# Designing an antibody Fv against a DUF3006 domain-containing protein

The target is a DUF3006 domain-containing protein from Oscillospiraceae, possibly a single domain of it.

Target sequence: MPEHNGKAGFVMTMILDRFEGDYAVLEISDETGSVLYKNLPADWLPEDAAEGDVLVKAEGRYAIDSYETEKRRAAAAEKLRAVQGEA

The binder is an antibody Fv, with heavy and light chains each numbered sequentially.

Starting design: VH: EVQLQQSGAELARPGASVKLSCKASGYTFTKHYMQWVKQRPGQGLEWIGAITPRSGNARYIQNFKGKATLTADKSSSTAYMQLSSLASEDSAVYYCARISYDDYTDGLAYWGQGTSVTVSS VL: DIVMTQSPASLSMAIGEKVTIRCITSTDLIENINWYQQKPGEPPKLLISEVKIRAPGVPSRFSSSGYGTDFVFTIENMLSEDVADYYCLQTVQPPFTFGGGTKLEIK

Structure prediction before any mutation:
């Protein structure tokens, strides 16, 4: 993933994995393959956030990265169609 | 300016209960979880649990289930912790704490001044 | 529960020396560890969050580094005002857990 606005260091990917009561569980991963599951208050996410959404932390808020979310979902749908078409 | 004002020192006998308060100001009380932390004299810090003021739901470390009860009063912007069946090991300073307004971090940036609880036989 | 193993338990340093405190975690935290200072009779004070983010007003002589399970907190050029207890903390997964603490004194 490209770096955000001149920030240096590792690029982190955040995916909303699931909700657990008042908490959301984020899957945070890096380019080296490390994965961490982080709990944070569900109220900190946009109300329309859904499992599988790619999230970013921008301007002090968690937000849905609509571009990366659609890109990720499109890639998964394409792979599913390829498997179904070959079978 | 975020402020957490805790209630005064408590002196209690074994077996009694005490209810500690943490009055919040300078932010929207229902938009942030309130954390509680214990520190015994000369010892380290131990997280007790947290309450979600909007829902009233609380989450506790296993050791404090049945010992601590967290509540919140939205109308007074005050969080409470009741400690029951007090014993000598409950003698400590108890802090309320809140996560930073800096949304790039989730560290505990705002702390109350602490409430000392002393359990004497 | 995520175990935070902090070392040393106590440290005596001369003014101007470099202070190094280590925190080893039982779970890969990537960069999700926070550092606190506590002086006698005071609540803890957040110094550094998520390894690299210094809290407002914290001098640049305070820094930390680390990734994964091995984290280091550093004070360059110790001052007398840095005498305190220091703690690492994770707020990734409940229960939130602190390191055992490091008492820093002047030699």
């Amino acid at each position: 993933m490209p770096e955000h606005n001149g920030k240096a260091g590792f690029v982190m990917t955040m995916i909303l994995d699931r909700f657990e009561g008042d908490y959301a569980v984020l899957e945070i991963s890096d380019e080296t393959g490390s994965v961490l599951y982080k709990n944070l208050p569900a109220d900190w996410l946009p109300e329309d956030a859904a499992e599988g959404d790619v999230l970013v932390k921008a301007e002090g808020r968690y937000a849905i990265d609509s571009y990366e979310t659609e890109k990720r979902r499109a890639a998964a749908a394409e792979k599913l169609r390829a498997v179904q078409g070959e079978a | 300016e975020v402020q957490l004002q805790q209630s005064g020192a408590e002196l209690a006998r074994p077996g009694a209960s005490v209810k500690l308060s943490c009055k919040a100001s300078g932010y929207t009380f229902t938009k942030h979880y309130m954390q509680w932390v214990k520190q015994r004299p000369g010892q380290g810090l131990e997280w007790i649990g947290a309450i979600t003021p909007r829902s009233g739901n609380a989450r506790y470390i296993q050791n404090f289930k049945g010992k601590a009860t967290l509540t919140a009063d939205k109308s007074s912007s005050t969080a409470y912790m009741q400690l029951s069946s007090l014993a000598s090991e409950d003698s400590a300073v108890y802090y309320c704490a809140r996560i930073s307004y800096d949304d790039y971090t989730d560290g505990l940036a705002y702390w109350g001044q602490g409430t000392s609880v002393t359990v004497s036989s | 529960d995520i175990v935070m193993t902090q070392s040393p338990a106590s440290l005596s340093m001369a003014i101007g020396e470099k202070v190094t405190i280590r925190c080893i975690t039982s779970t890969d935290l990537i960069e999700n560890i926070n550092w606190y200072q506590q002086k006698p009779g005071e609540p803890p004070k957040l110094l550094i969050s998520e390894v690299k983010i210094r809290a407002p007003g914290v001098p640049s002589r305070f820094s930390s580094s680390g990734y994964g399970t091995d984290f280091v907190f550093t004070i360059e050029n110790m001052l007398s005002e840095d005498v305190a207890d220091y703690y690492c903390l994770q707020t990734v997964q409940p229960p939130f857990t602190f390191g055992g603490g490091t008492k820093l004194e002047i030699k």

The site runs along the target strand from Ser34 to Asn39, with Phe10, Met12 and Ile28 toward one end and Asp22, Tyr23, Asp43 and Trp44 toward the other. Every structure and binding change here is computed by a model rather than measured. Each round modifies the working design, the best one so far.

## Round 1: heavy T105W

Is the heavy T105W variant predicted to bind more tightly than the starting design? No, about as tightly. Heavy Thr105, in CDR-H3, only grazes target Lys57, and tryptophan finds no lasting partner. The extra bulk seems tolerated but unused, so the substitution is dropped.

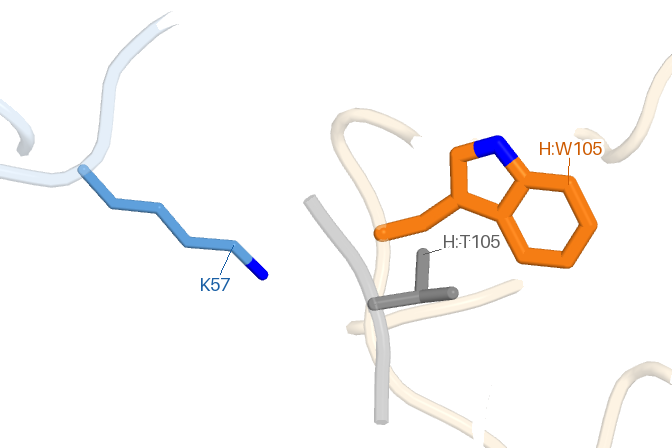
Heavy T105W beside target Lys57, with the old side chain gray, the new one orange and target residues blue. Each close-up shows one of several predicted models, with close polar atoms joined by dashes; only those that persist from model to model count as bonds in the text.

## Round 2: light V92N

Is predicted binding impaired by light V92N? Yes, it is impaired. Light Val92, in CDR-L3, rests against target Leu36 and Lys38 while its backbone hydrogen-bonds to that of Asn39. With asparagine, the model cannot place the binder reliably. Valine's compact, branched shape probably suits this pairing with a strand, and it stays.

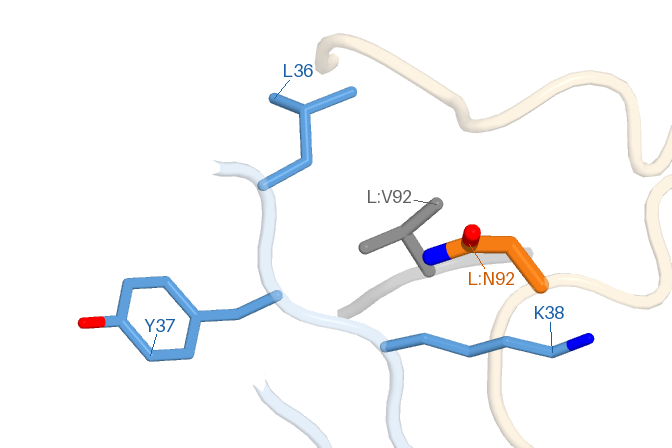
Light V92N with target Leu36, Tyr37 and Lys38.

## Round 3: heavy T105H + light E50D

What does heavy T105H + light E50D do to modelled binding? It weakens it, and the docking becomes uncertain. Light Glu50, in CDR-L2, forms salt bridges with target Lys38 and Lys57. Aspartate keeps the charge but may lack the reach. Heavy position 105 tolerated tryptophan, which casts suspicion on E50D without isolating it. Neither is kept.

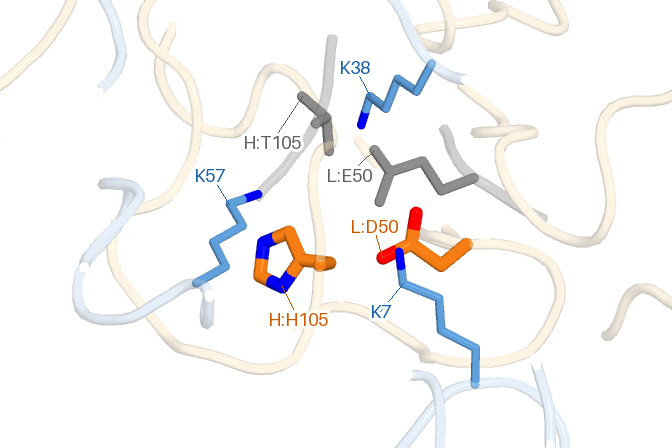
Light E50D and heavy T105H with target Lys7, Lys38 and Lys57.

## Round 4: heavy D103Q + light V92Y

Should the heavy D103Q + light V92Y variant bind more tightly than the working design? No, less tightly, in a prediction with no dependable arrangement. Heavy Asp103, in CDR-H3, has no persistent contact to lose, whereas tyrosine puts a large ring where light Val92 meets target Leu36 and Lys38. Crowding is plausible, though this pair alone cannot establish it. Both are discarded.

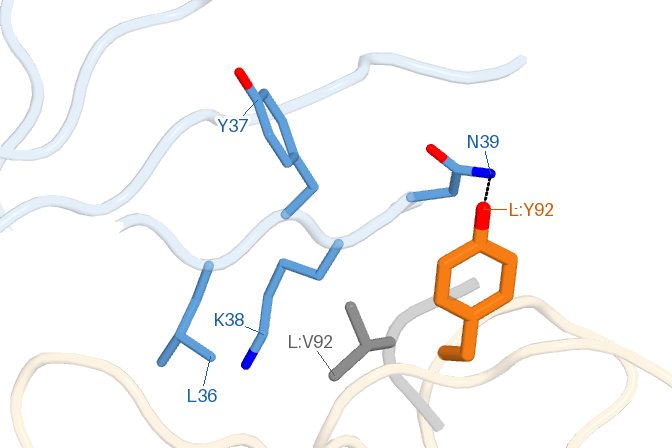
Light V92Y with target Leu36, Tyr37, Lys38 and Asn39.

## Round 5: heavy Y33K + heavy S55G + light L29Y + light P94R

Does heavy Y33K + heavy S55G + light L29Y + light P94R impair computed binding? Yes, and the complex is left ill-defined. Heavy Tyr33 lies against target Asp22, Tyr23 and Pro41 and hydrogen-bonds to the Asp22 backbone, while heavy Ser55 also bonds to Asp22. Light Leu29 brushes target Leu36, and light Pro94 meets Asn39. With so much changed, no single substitution can be blamed, and none is retained.

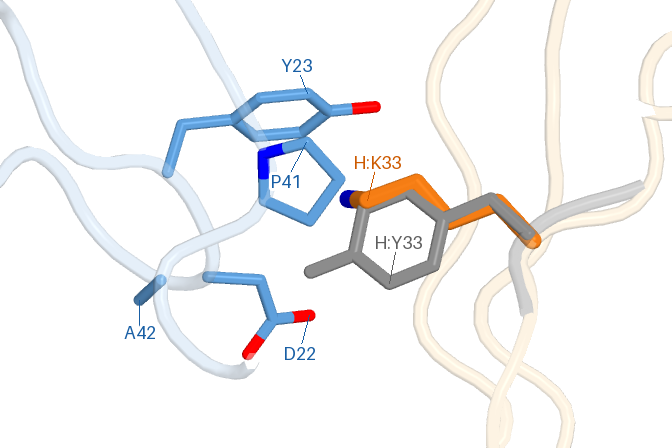
Heavy Y33K, laid onto the earlier pose, with target Asp22, Tyr23, Pro41 and Ala42.

## Round 6: heavy R54Y

What is heavy R54Y expected to do to binding? It weakens it. Heavy Arg54, in CDR-H2, makes a salt bridge with target Asp43, which neutral tyrosine cannot reproduce. The variant's placement is doubtful, suggesting that this charge pair helps hold the heavy chain in position. Arginine stays.

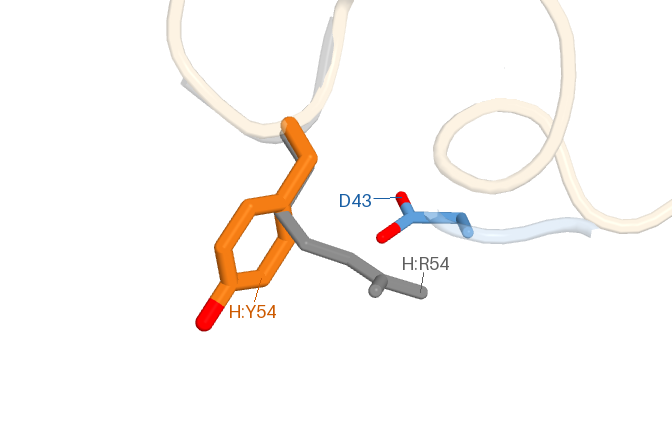
Heavy R54Y, laid onto the earlier pose, with target Asp43.

## Round 7: light T91K

Does the model have the light T91K variant binding more tightly than the working design? No, less tightly, with no clear docking. Light Thr91, in CDR-L3, has only a glancing contact with target Asn39, which does not explain the loss. A long, positive side chain may be unwelcome near target Lys38. Threonine is retained.

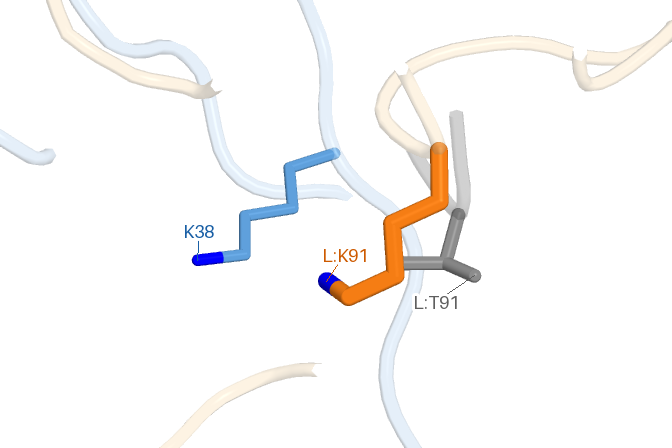
Light T91K with target Lys38.

## Round 8: heavy D103Q

Is predicted binding impaired by heavy D103Q alone? No, it is preserved. Neither aspartate nor glutamine engages the target consistently, so the charge seems dispensable in this design. That points to light V92Y as the liability in round 4. The working design is unchanged.

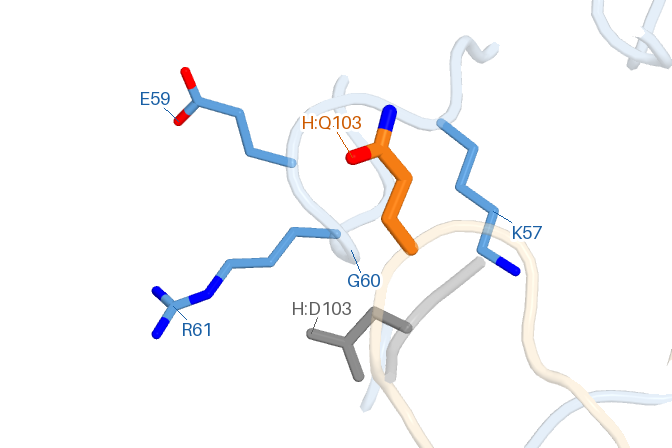
Heavy D103Q with target Lys57, Glu59, Gly60 and Arg61.

## Round 9: light D28M + light E31I

What does light D28M + light E31I do to computed binding? It weakens it, leaving the binder's position unresolved. In CDR-L1, light Asp28 hydrogen-bonds to target Ser34 and light Glu31 skims Met12. Replacing both acids with hydrophobic residues gives up that bond and may disturb the loop, though their effects cannot be separated. Both are set aside.

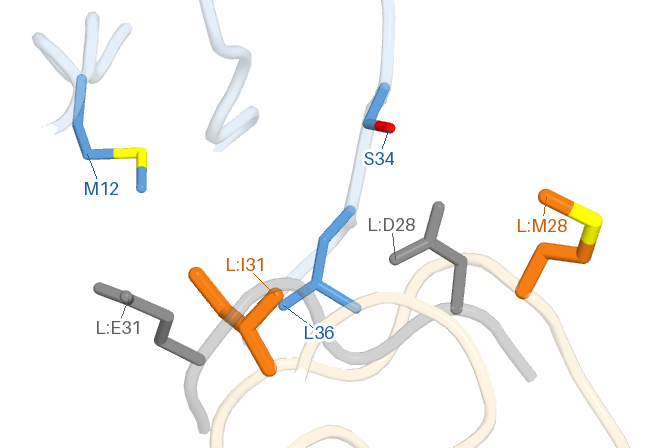
Light E31I and D28M, laid onto the earlier pose, with target Met12, Ser34 and Leu36.

## Round 10: light P94L

Is the light P94L variant predicted to bind more tightly than the working design? Yes, more tightly. Light Pro94, in CDR-L3, touches only target Asn39. Leucine keeps that contact, reaches the ring of Tyr23 and adds a backbone hydrogen bond to Asn39, plausibly because it has the amide hydrogen that proline lacks. These gains apparently outweigh a lost bond between light Asn32 and target Lys38. The variant becomes the working design.

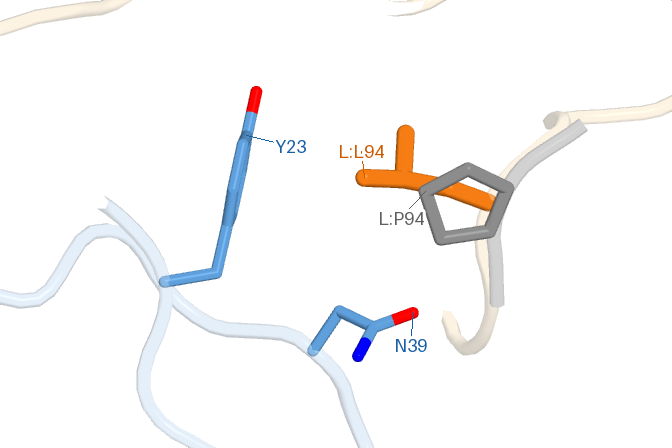
Light P94L with target Tyr23 and Asn39.

## Round 11: heavy R54Y

With light Leu94 in place, is modelled binding impaired by heavy R54Y? Yes, severely. Heavy Arg54 both leans on target Asp43 and pairs with its charge, and tyrosine again leaves the docking uncertain. The better light-chain contact does not appear to compensate, so arginine remains.

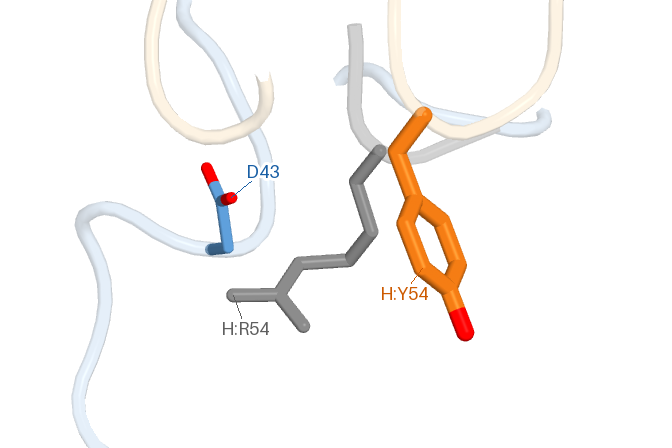
Heavy R54Y with target Asp43.

## Round 12: heavy D102M + light Q93V

What does heavy D102M + light Q93V do to expected binding? It weakens it, and no trustworthy complex emerges. Heavy Asp102 sits at the fringe of target Trp44, Lys57 and Tyr62. Light Gln93 hydrogen-bonds to the backbone of target Tyr37, something valine's side chain cannot do. Either lost polar group could matter, and neither substitution is kept.

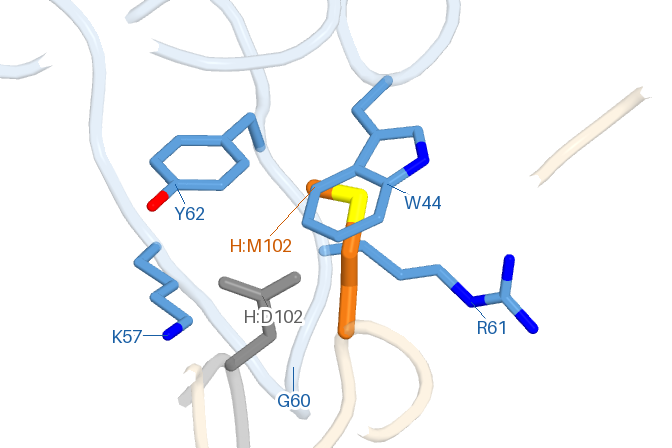
Heavy D102M with target Trp44, Lys57, Gly60, Arg61 and Tyr62.

## Round 13: heavy S55Y + heavy R59K

Should the heavy S55Y + heavy R59K variant bind more tightly than the working design? No, the prediction is weaker. In CDR-H2, Tyr55 presses against target Asp22 without serine's hydrogen bond, while Lys59 meets target Tyr23 as arginine did. Heavy Tyr33 and Thr52 gain contacts with target Leu40 and Tyr23 respectively, but light Ile30 loses target Ser34. Asp22 may prefer a small hydrogen-bond donor, although the pair leaves this unproven. Both are dropped.

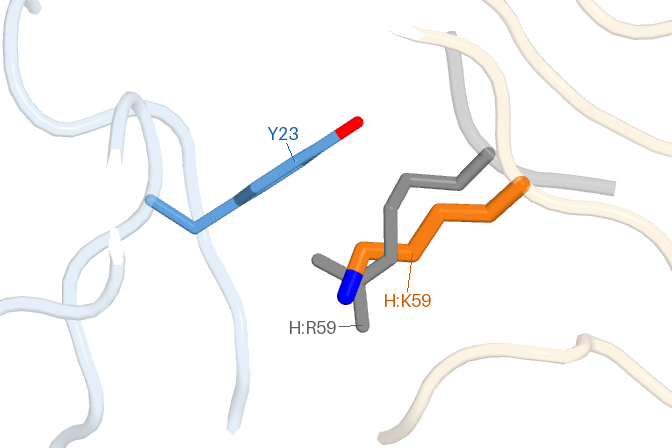
Heavy R59K with target Tyr23.

## Round 14: heavy T52I + light L29W

Is computed binding impaired by heavy T52I + light L29W? Not at all; it is enhanced. Heavy Ile52 extends threonine's contact with target Asp22 to the Tyr23 and Pro41 rings. Where light Leu29 only brushed target Leu36, Trp29 spreads across Gly9, Val11, Ile28, Ser29, Asp30, Ser34 and Leu36, and hydrogen-bonds to the Ser34 backbone.

The binder shifts: light Asp28 and Ile30 let go of target Ser34, and heavy Asn57 trades its bond to target Asp22 for a backbone bond with Tyr23. Either substitution could help by burying more nonpolar surface, and both enter the working design.

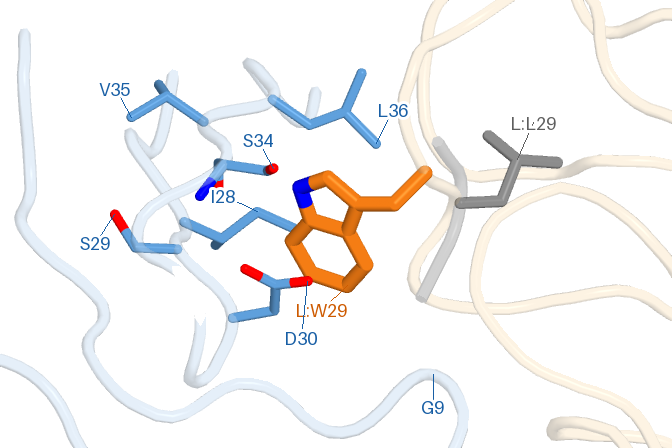
Light L29W, with the old binder laid onto the new pose, beside target Gly9, Ile28, Ser29, Asp30, Ser34, Val35 and Leu36.

## Round 15: light I30F

What does light I30F do to predicted binding? It weakens it sharply. Light Ile30 now only skirts target Gly9 and Leu36, and phenylalanine manages just a faint touch on Leu36. The binder moves again, restoring the bond from heavy Asn57 to target Asp22 but separating light Trp29 from target Gly9 and heavy Tyr33 from target Leu40. With Trp29 occupying the nearby patch, a second ring seems to have nowhere useful to go. Isoleucine stays.

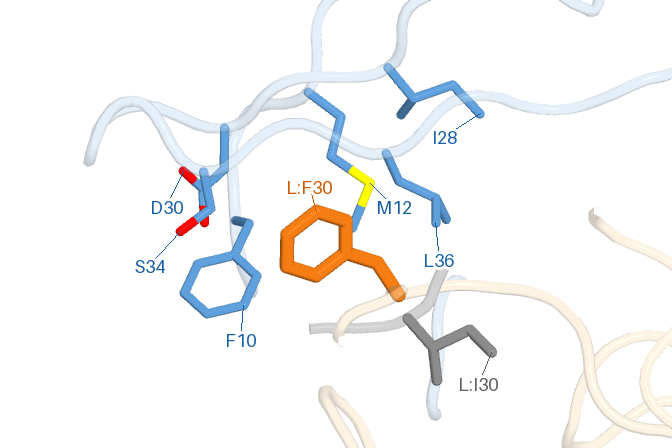
Light I30F with target Phe10, Met12, Ile28, Asp30, Ser34 and Leu36.

## Round 16: light V92L

Is the light V92L variant expected to bind more tightly than the working design? No, far less tightly, and its docking is unreliable. Leucine is hydrophobic like valine, but longer and branched farther from the backbone. Together with the asparagine and tyrosine results, this suggests that the spot against target Leu36 and Lys38 selects for shape. Valine remains.

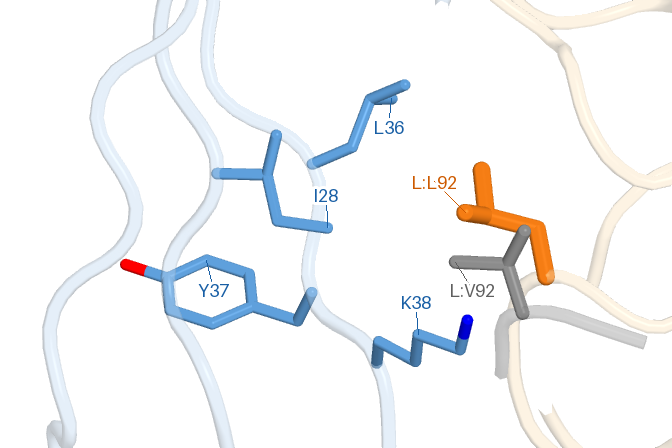
Light V92L with target Ile28, Leu36, Tyr37 and Lys38.

## Round 17: heavy Y33P + heavy Y101D + light W29L + light I30F

Is modelled binding impaired by heavy Y33P + heavy Y101D + light W29L + light I30F? On the contrary, it is enhanced. Light Leu29 retreats to the edge of target Leu36, and light Phe30 covers Met12, Ile28, Ser29, Asp30, Ser34, Val35 and Leu36, much of tryptophan's former territory. The contrast with round 15 suggests that the patch has room for one ring.

Heavy Pro33 keeps target Pro41 but gives up Tyr23 and Leu40. Heavy Asp101 leaves target Trp44, which tyrosine touched, and grazes Gly60. As the binder shifts, heavy Asn57 regains target Asp22, heavy Asp103 meets target Glu59, and heavy Arg59 exchanges a salt bridge with target Glu20 for a bond to its backbone. No substitution earns the credit alone, and all are carried forward.

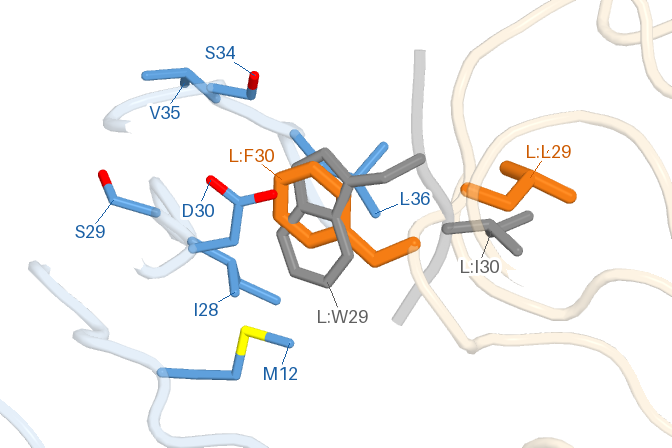
Light W29L and I30F with target Met12, Ile28, Ser29, Asp30, Ser34, Val35 and Leu36.

## What this target wants

The best design comes from round 17 and carries heavy Y33P + heavy T52I + heavy Y101D + light I30F + light P94L. Its predicted binding is far better than at the start, with a confidently modelled interface.

Final design: VH: EVQLQQSGAELARPGASVKLSCKASGYTFTKHPMQWVKQRPGQGLEWIGAIIPRSGNARYIQNFKGKATLTADKSSSTAYMQLSSLASEDSAVYYCARISDDDYTDGLAYWGQGTSVTVSS VL: DIVMTQSPASLSMAIGEKVTIRCITSTDLFENINWYQQKPGEPPKLLISEVKIRAPGVPSRFSSSGYGTDFVFTIENMLSEDVADYYCLQTVQLPFTFGGGTKLEIK

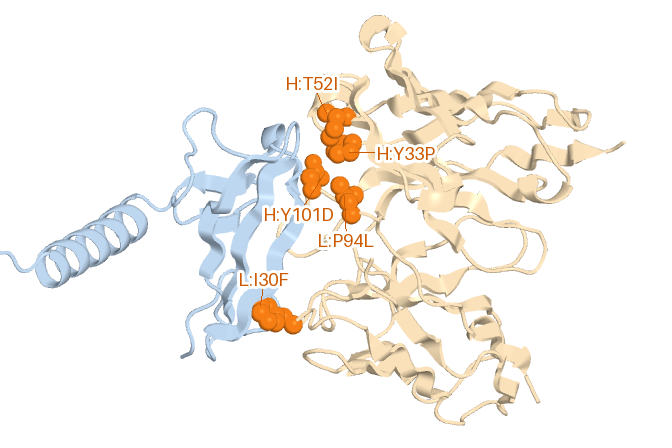
The final complex, with the target pale blue, the binder pale orange and side chains that differ from the start as orange spheres.

On the light chain, the predictions favor a single aromatic ring from position 29 or 30 over target Ile28 and Leu36, with framework Tyr67 alongside on target Phe10 and Met12. CDR-L3 follows the target's Leu36–Asn39 stretch, using compact Val92, hydrogen-bonding Gln93 and hydrophobic Leu94, whose backbone also bonds to Asn39.

On the heavy chain, they favor positive Arg54 opposite target Asp43 and small polar Ser55 and Asn57 around target Asp22. Ile52 and Arg59 lie against target Tyr23, His32 and Ile99 against target Trp44, and acidic Asp106 pairs with target Lys38, though these are not tested individually.

The predictions argue against adjacent rings at light 29 and 30, replacing light Val92 even with leucine, putting lysine at light 91, and giving up the charge at heavy 54.